The target was a flavin reductase from Oscillospiraceae.

Target sequence: MKEISLDKFEFSPFNKIAKDWMLVSAGTPESCSTLTASWGGVGVLWGKNVVFSFIRPQRHTLKFIDQEDYFSITFLKDGYRDALNYCGSHSGGENQKITEAGLHLAEFKEAPIFKEASLTFICKKLYRQPLEPKYLLDESLDERWYPNKDYHNMFVGEIVRAFSND

Starting minibinder sequence: GMTEAERRAARLVQDGLKEMDFDPPEQFGSEQAGDLDLARSLLRIAIRMGAPEEEVRGLARVVERLARQQ

A model of the two together, with the target as the first chain:
Amino acid sequence: MKEISLDKFEFSPFNKIAKDWMLVSAGTPESCSTLTASWGGVGVLWGKNVVFSFIRPQRHTLKFIDQEDYFSITFLKDGYRDALNYCGSHSGGENQKITEAGLHLAEFKEAPIFKEASLTFICKKLYRQPLEPKYLLDESLDERWYPNKDYHNMFVGEIVRAFSND
Amino acid sequence: GMTEAERRAARLVQDGLKEMDFDPPEQFGSEQAGDLDLARSLLRIAIRMGAPEEEVRGLARVVERLARQQ
């Protein structure tokens, strides 16, 4: 994988996140967790290149993201839909879940890196806020997405390193 | 009648889509198409991993049922 500069990187979140999906991961080489997400964002906040990640309270990976200073965003190479479905539908299992999904960790220090990645963002946590229903100005969002009152935790992370694997 | 293994497989598929925050009708055209996509992935992985025969058969029956509904 090659480290890249985001200033010249072309990236469509409306396709990459919403259609290709991504892994949100945190932990150490000995104990890490990943989940599949199709919601999120990228932008600029506080003068930094950031990601916005949304994690429901019952997701196993939330504990790992909360415990660590860093998390990673991973977009996989073509042909890994089964891995994305598996990681999104299975709770727990840490490193075994990653192996079962057919994925392989690369060597890493801050946050998990997968050998099957086409694009990786290493993100330093800056901010964590549970979404609160009083700020859902369109009430239908609460009804449709939160009938069980499991409002997402929004994490803002600075993209401190980015890697591409053409 | 569904077997215990098939019921477990059906719940796994149903619960899995709830965990993957997205709108299956918008992405797949229907809830059933989203369920089928997930079920097929889980079946392929179960076979590759050598999961117990009853688990594989349960997933296969879920795939078959969902495919007929399409």

All structures and outcomes here came from computed predictions, not from measurements.

The first mutant was S41P+I45L, in the binder's helix 3. S41 had hydrogen-bonded to target D82 and N85, and I45 had rested against target D82 and Y86. With these edits, predicted binding fell sharply relative to the parent, meaning the best design so far. No reliable complex emerged, probably because proline removed the hydroxyl and disturbed the helix, though the leucine may have contributed.

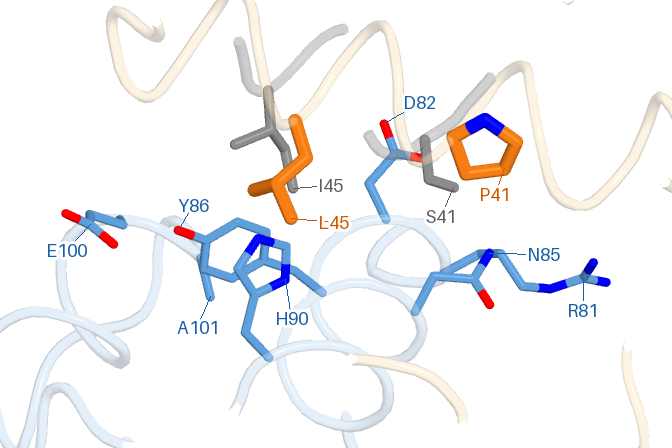
S41P+I45L overlaid on the parent's pose near target D82, N85 and Y86, with old side chains gray, new ones orange and target residues blue. Dashes in these pictures mark polar contacts in a single prediction; the text goes by what most predictions agree on, which may be fewer bonds.

In M20Q+Q27I, the loop methionine had lain against target W21, N85 and G88, while Q27 in helix 2 had hydrogen-bonded to target W21 and the A18 backbone. Carrying both edits, the binder was impaired in predicted binding. Its placement became uncertain, perhaps because a greasy contact had turned polar and a hydrogen-bonding one greasy.

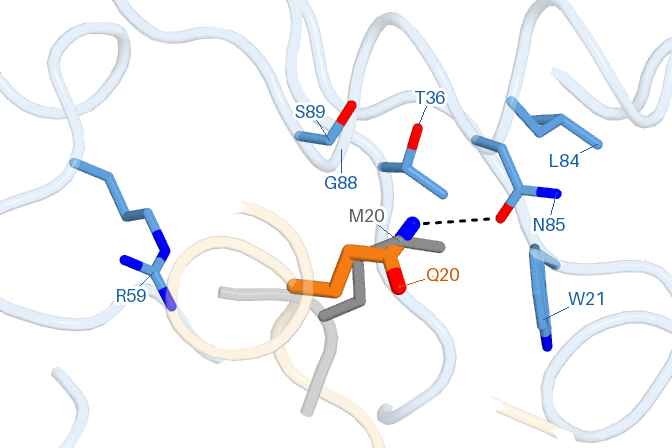
M20Q beside target W21, N85 and G88.

Next came G16Y+D21V. G16 in helix 1 had only grazed target G88 and S89. Loop residue D21 had formed a salt bridge with target R56, hydrogen-bonded to H152 and made backbone hydrogen bonds with S38 and W39. The mutant was predicted to bind much more weakly and could not be docked convincingly. Valine could not replace the carboxylate, and tyrosine may have been too bulky.

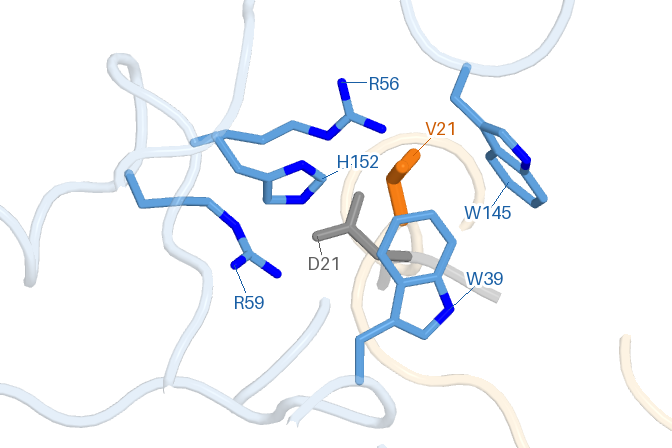
D21V overlaid on the parent's pose near target W39, R56 and H152.

L12N+G16Y changed helix 1 at the rim, where L12 had brushed target H90 and G16 had skirted G88 and S89. Modelled binding declined steeply, leaving no trustworthy pose. Such marginal contacts hardly explained the loss, but tyrosine may have crowded the target, or asparagine weakened the helix.

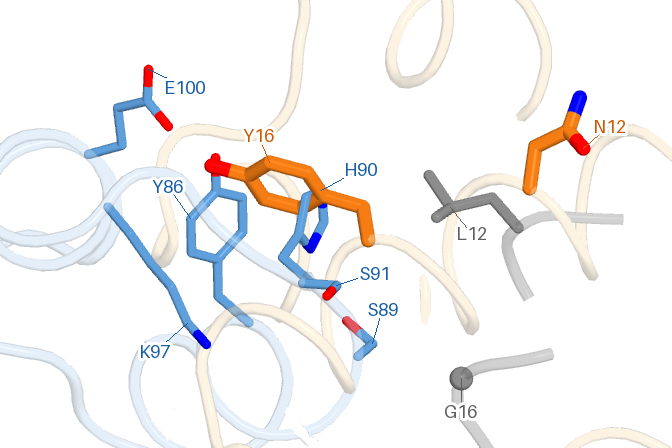
L12N+G16Y overlaid on the parent's pose near target S89 and H90.

R44K+R48E replaced helix 3 arginines that had made a salt bridge with target D82 and a hydrogen bond to the E100 backbone, respectively. This binder was badly impaired in the prediction, and its position was unresolved. Lysine kept the charge at 44, but glutamate at 48 could not donate a hydrogen bond and was probably repelled by the acidic surface.

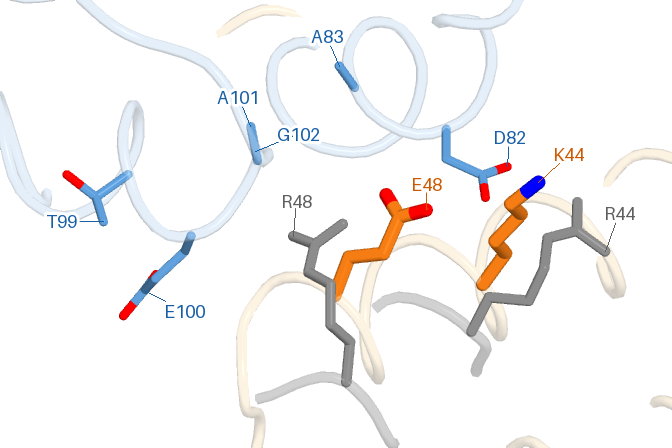
R44K+R48E overlaid on the parent's pose near target D82 and E100.

G16D+D23Y altered the glycine near target G88 and S89, along with a loop aspartate that had paired with target R144 and leaned on W145. Expected binding was far poorer, with no credible docking. Tyrosine gave up the charge pairing, and position 16 may have had little room for a side chain.

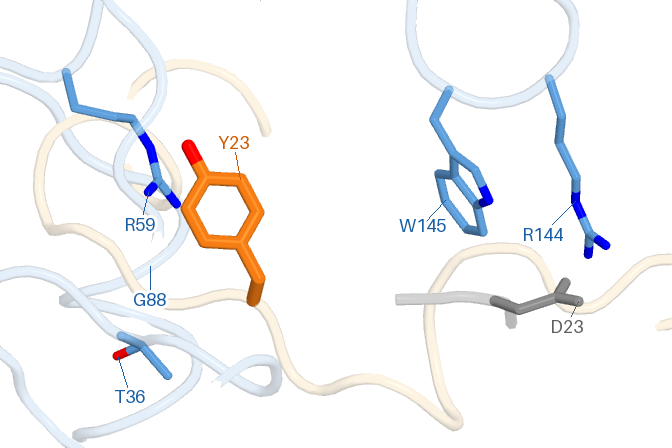
D23Y overlaid on the parent's pose near target R144 and W145.

M20F+R65E combined an edit at the methionine touching target W21, N85 and G88 with one in helix 4, which had made no lasting contact. Predicted binding improved, and this mutant became the parent. F20 kept the methionine's partners and also reached target T36, while E65 stayed off the interface. The rigid ring probably filled the site better, although an effect of the charge reversal could not be excluded.

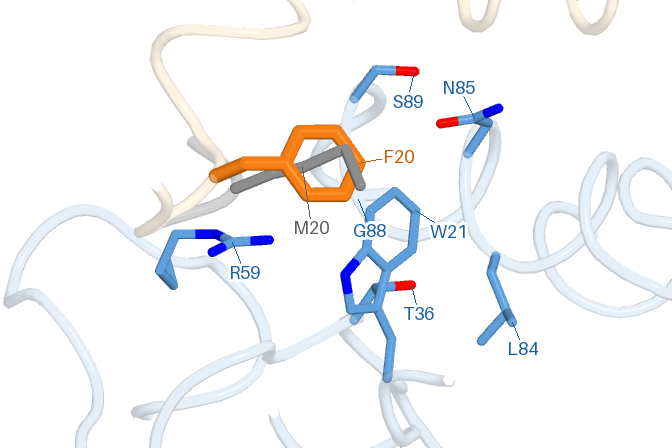
M20F among target W21, T36, N85 and G88.

F20Y+R48T added a hydroxyl to that ring beside target W21 and T36, and replaced the arginine bonded to the target's E100 backbone. The binder was severely impaired in modelled binding and had no dependable pose. The hydroxyl may have been hard to bury, and threonine was probably too short to reach E100.

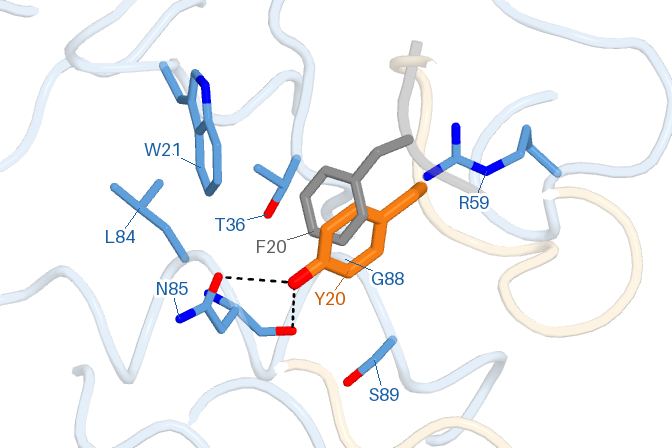
F20Y among target W21, T36, N85 and G88.

F20T+D21N changed both the ring lying against target W21 and the aspartate held by target R56 and H152. Predicted binding was much worse, and the complex was poorly defined. Threonine presumably left the ring's space unfilled, while asparagine preserved the aspartate's shape without its charge.

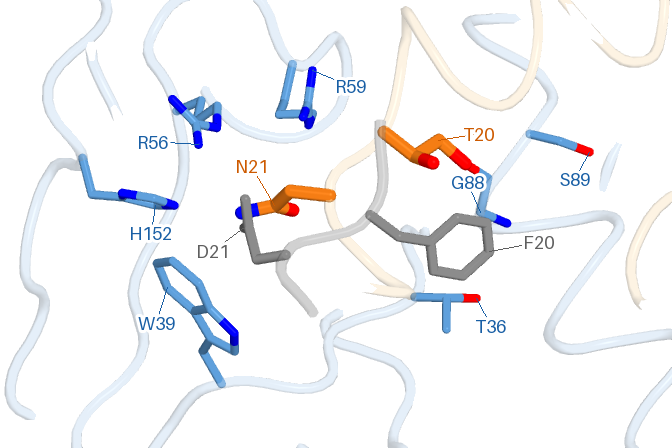
F20T+D21N near target T36, W39, R56 and H152.

D21M+R48I put hydrophobic side chains in place of the aspartate paired with target R56 and the arginine reaching the E100 backbone. Computed binding dropped heavily, and no clear binding mode remained. Neither replacement could supply the polar interactions these sites seemed to need.

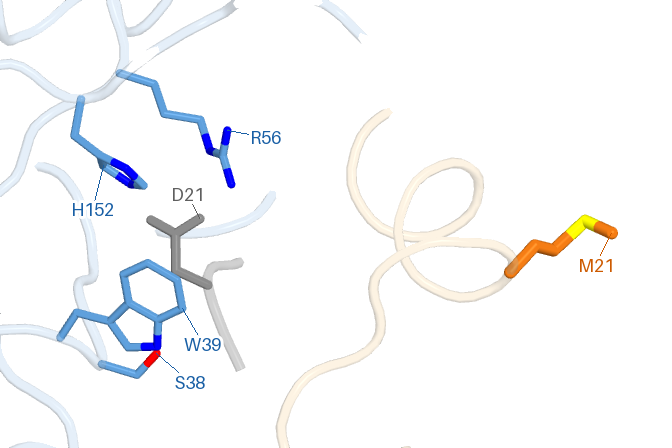
D21M overlaid on the parent's pose near target W39, R56 and H152.

In P25K+D37E, the helix 2 proline had had no persistent partner, whereas D37 in helix 3 had formed a salt bridge with target R81 and a hydrogen bond with N85. This binder was greatly improved in predicted binding and became the parent. E37 kept both interactions, K25 made no stable contact, and binder D21 lost its backbone hydrogen bond to target W39. The contacts did not explain the gain, though glutamate's longer reach and greater helix propensity may have helped, as may removing the proline.

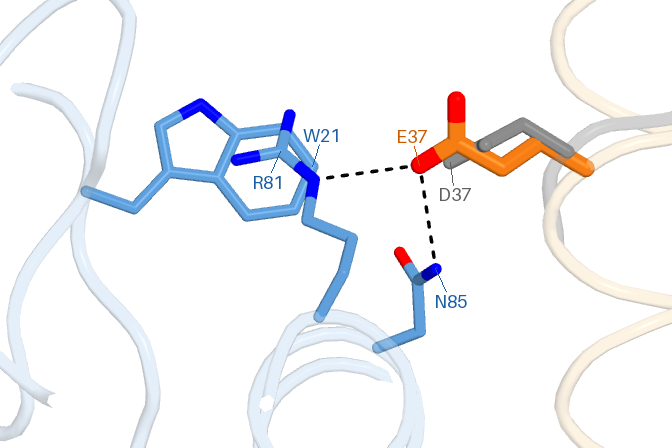
D37E beside target R81 and N85.

P24L+E37D replaced another helix 2 proline without a regular partner and shortened the glutamate engaging target R81 and N85. Modelled binding was far weaker. L24 touched target W21, and D37 kept N85 but lost R81. Binder F20 left target W21 and T36, making backbone hydrogen bonds with R59 and G88. The loop had apparently shifted, perhaps because P24 had braced it, so this was no clean test of position 37.

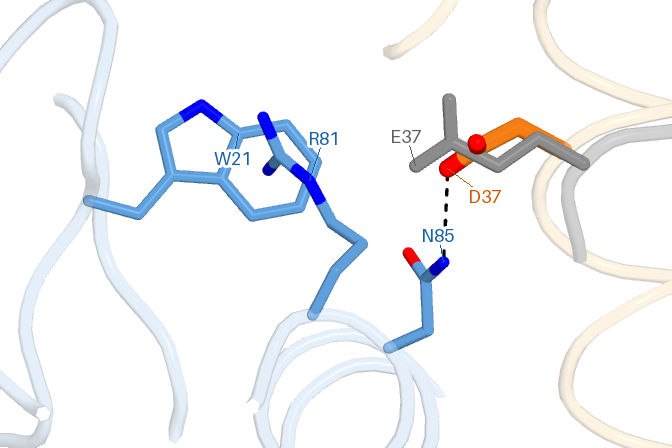
E37D beside target R81 and N85.

In E19P+D21E, E19 at the end of helix 1 had held target R59 through both a salt bridge and a backbone hydrogen bond, and D21 had engaged target R56 and H152. Predicted binding deteriorated greatly, with no believable pose. Proline removed a charge and constrained the backbone, and glutamate may have been too long at 21.

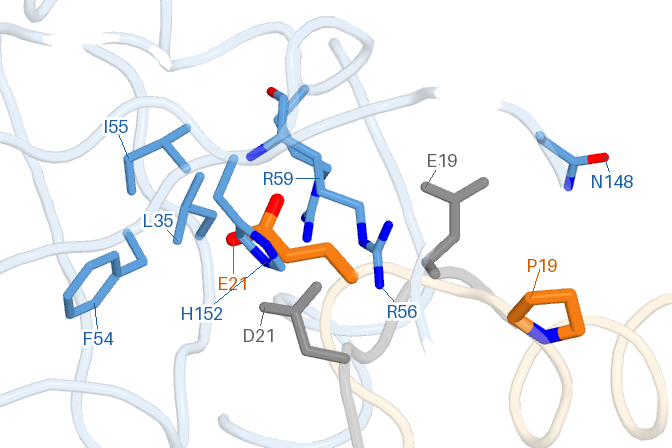
E19P+D21E near target R56, R59 and H152.

D23N+L42V neutralized the aspartate paired with target R144 and trimmed a helix 3 leucine resting on target Y86. The binder was strongly impaired in expected binding and could not be placed with confidence. Either the missing charge or valine's shorter reach could have been responsible.

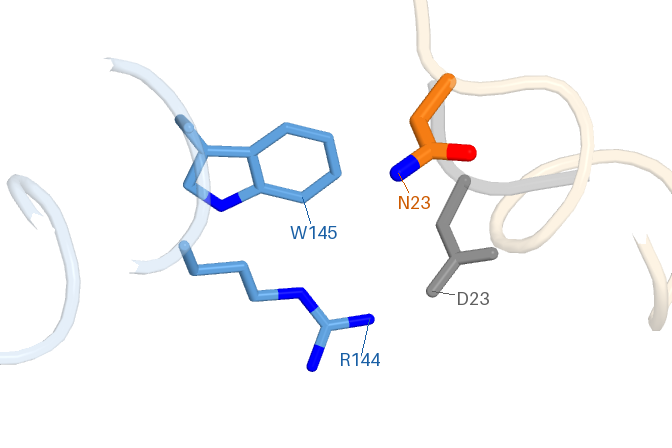
D23N beside target R144 and W145.

D23Q+E26K replaced the loop and helix 2 acids that had shared target R144. Predicted binding was much poorer. Q23 still lay against target W145, but both salt bridges were gone and K26 found no lasting partner. As with the earlier neutral replacements at 23, the likely lesson was that R144 needed negative charge opposite it.

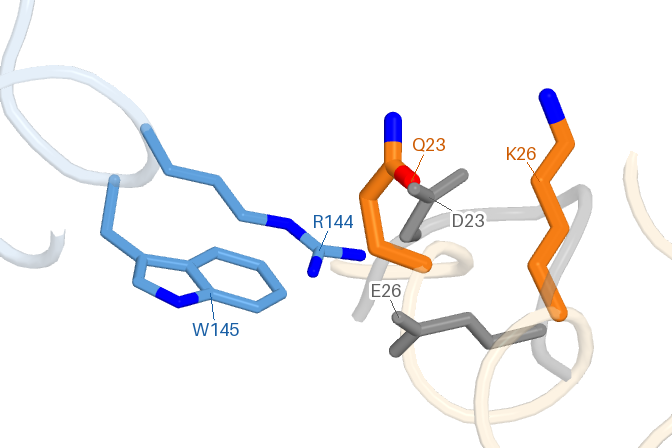
D23Q+E26K beside target R144 and W145.

E19N+F22P changed the glutamate contacting target R59 and S89 and a loop phenylalanine resting on target W21. Computed binding fell a long way. N19 retained only the backbone hydrogen bond to R59, while P22 touched target W21 and S38. Binder D21 also lost its salt bridge to target R56, and F20 lost T36, suggesting that a distorted loop compounded the missing charge.

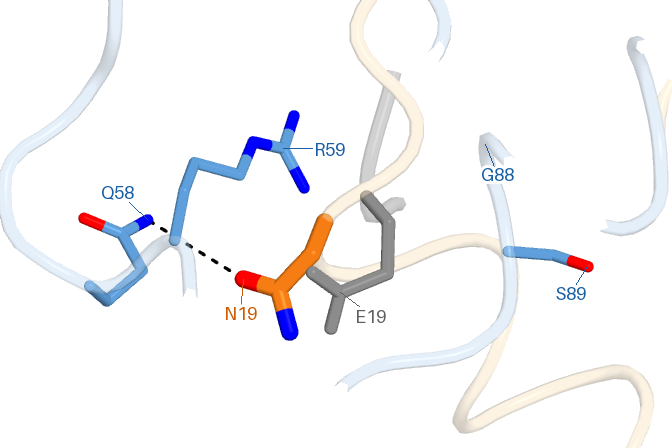
E19N beside target R59 and S89.

F28K+R48K put lysines in place of the helix 2 ring against target W21 and the arginine bonded to the E100 backbone. The binder was heavily impaired in predicted binding. Neither lysine held a contact, and binder Q27 lost its hydrogen bond to target A18. Lysine was presumably a poor partner for tryptophan, and positive charge alone seemed insufficient at 48.

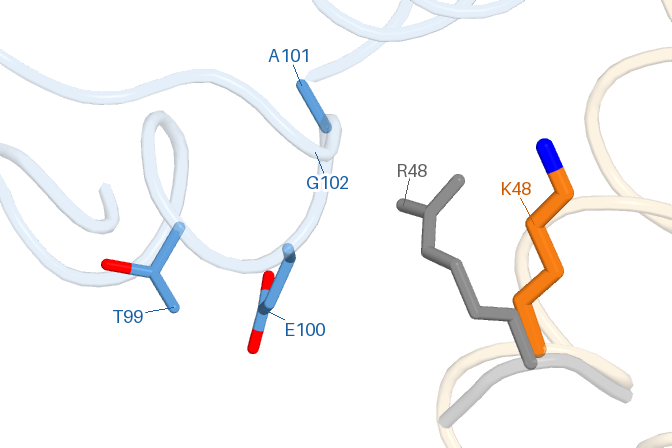
R48K near target T99 and E100.

F22P+F28K replaced both phenylalanines at 22 and 28 that had flanked target W21. Modelled binding was far worse. P22 merely skimmed target S38, K28 made no sustained contact, and binder F20 slipped off target N85 and S89. The rings had probably helped seat the whole loop.

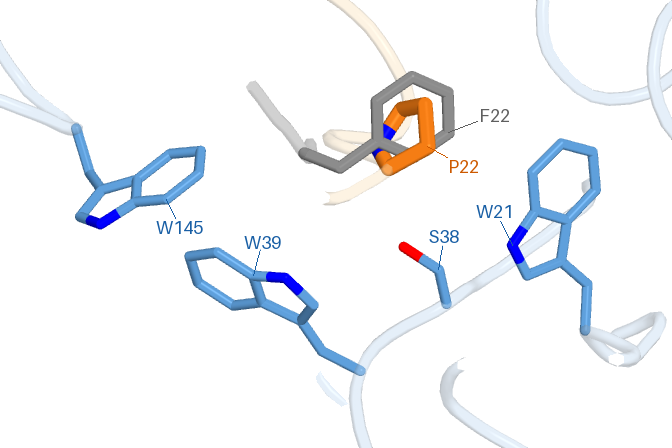
F22P near target W21, S38 and W39.

The best design overall was the start with M20F+R65E+P25K+D37E. It had a confidently modelled interface and was predicted to bind far better than the starting binder.

Final sequence: GMTEAERRAARLVQDGLKEFDFDPKEQFGSEQAGDLELARSLLRIAIRMGAPEEEVRGLARVVEELARQQ

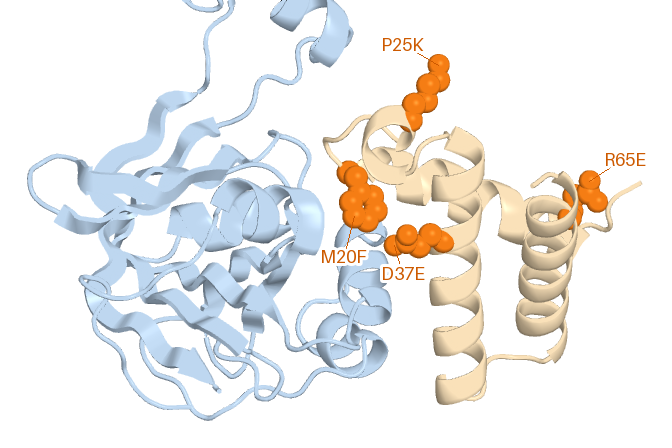
The final complex, with the target pale blue, the binder pale orange and side chains differing from the start as orange spheres.

Because edits came in pairs, individual preferences remained inferences. The predictions favored an aromatic cluster of binder F20, F22 and F28 around target W21, with Q27 hydrogen-bonding to the nearby A18 backbone. They also favored acids facing the target's arginines: E19 for R59, D21 for R56, D23 and E26 for R144, and E37 for R81. Along helix 3, the favored design kept a small hydroxyl at S41 for target D82 and N85, aliphatic L38, L42 and I45 over the surface around N85 and Y86, and R44 and R48 for D82 and the E100 backbone, with M49 against E100.

The predictions disfavored mutants that neutralized those acids, put polar groups at 20 or 28, enlarged G16, or replaced D21 or R48 even conservatively. They also argued against new prolines at 19, 22 or 41, and for caution in removing P24.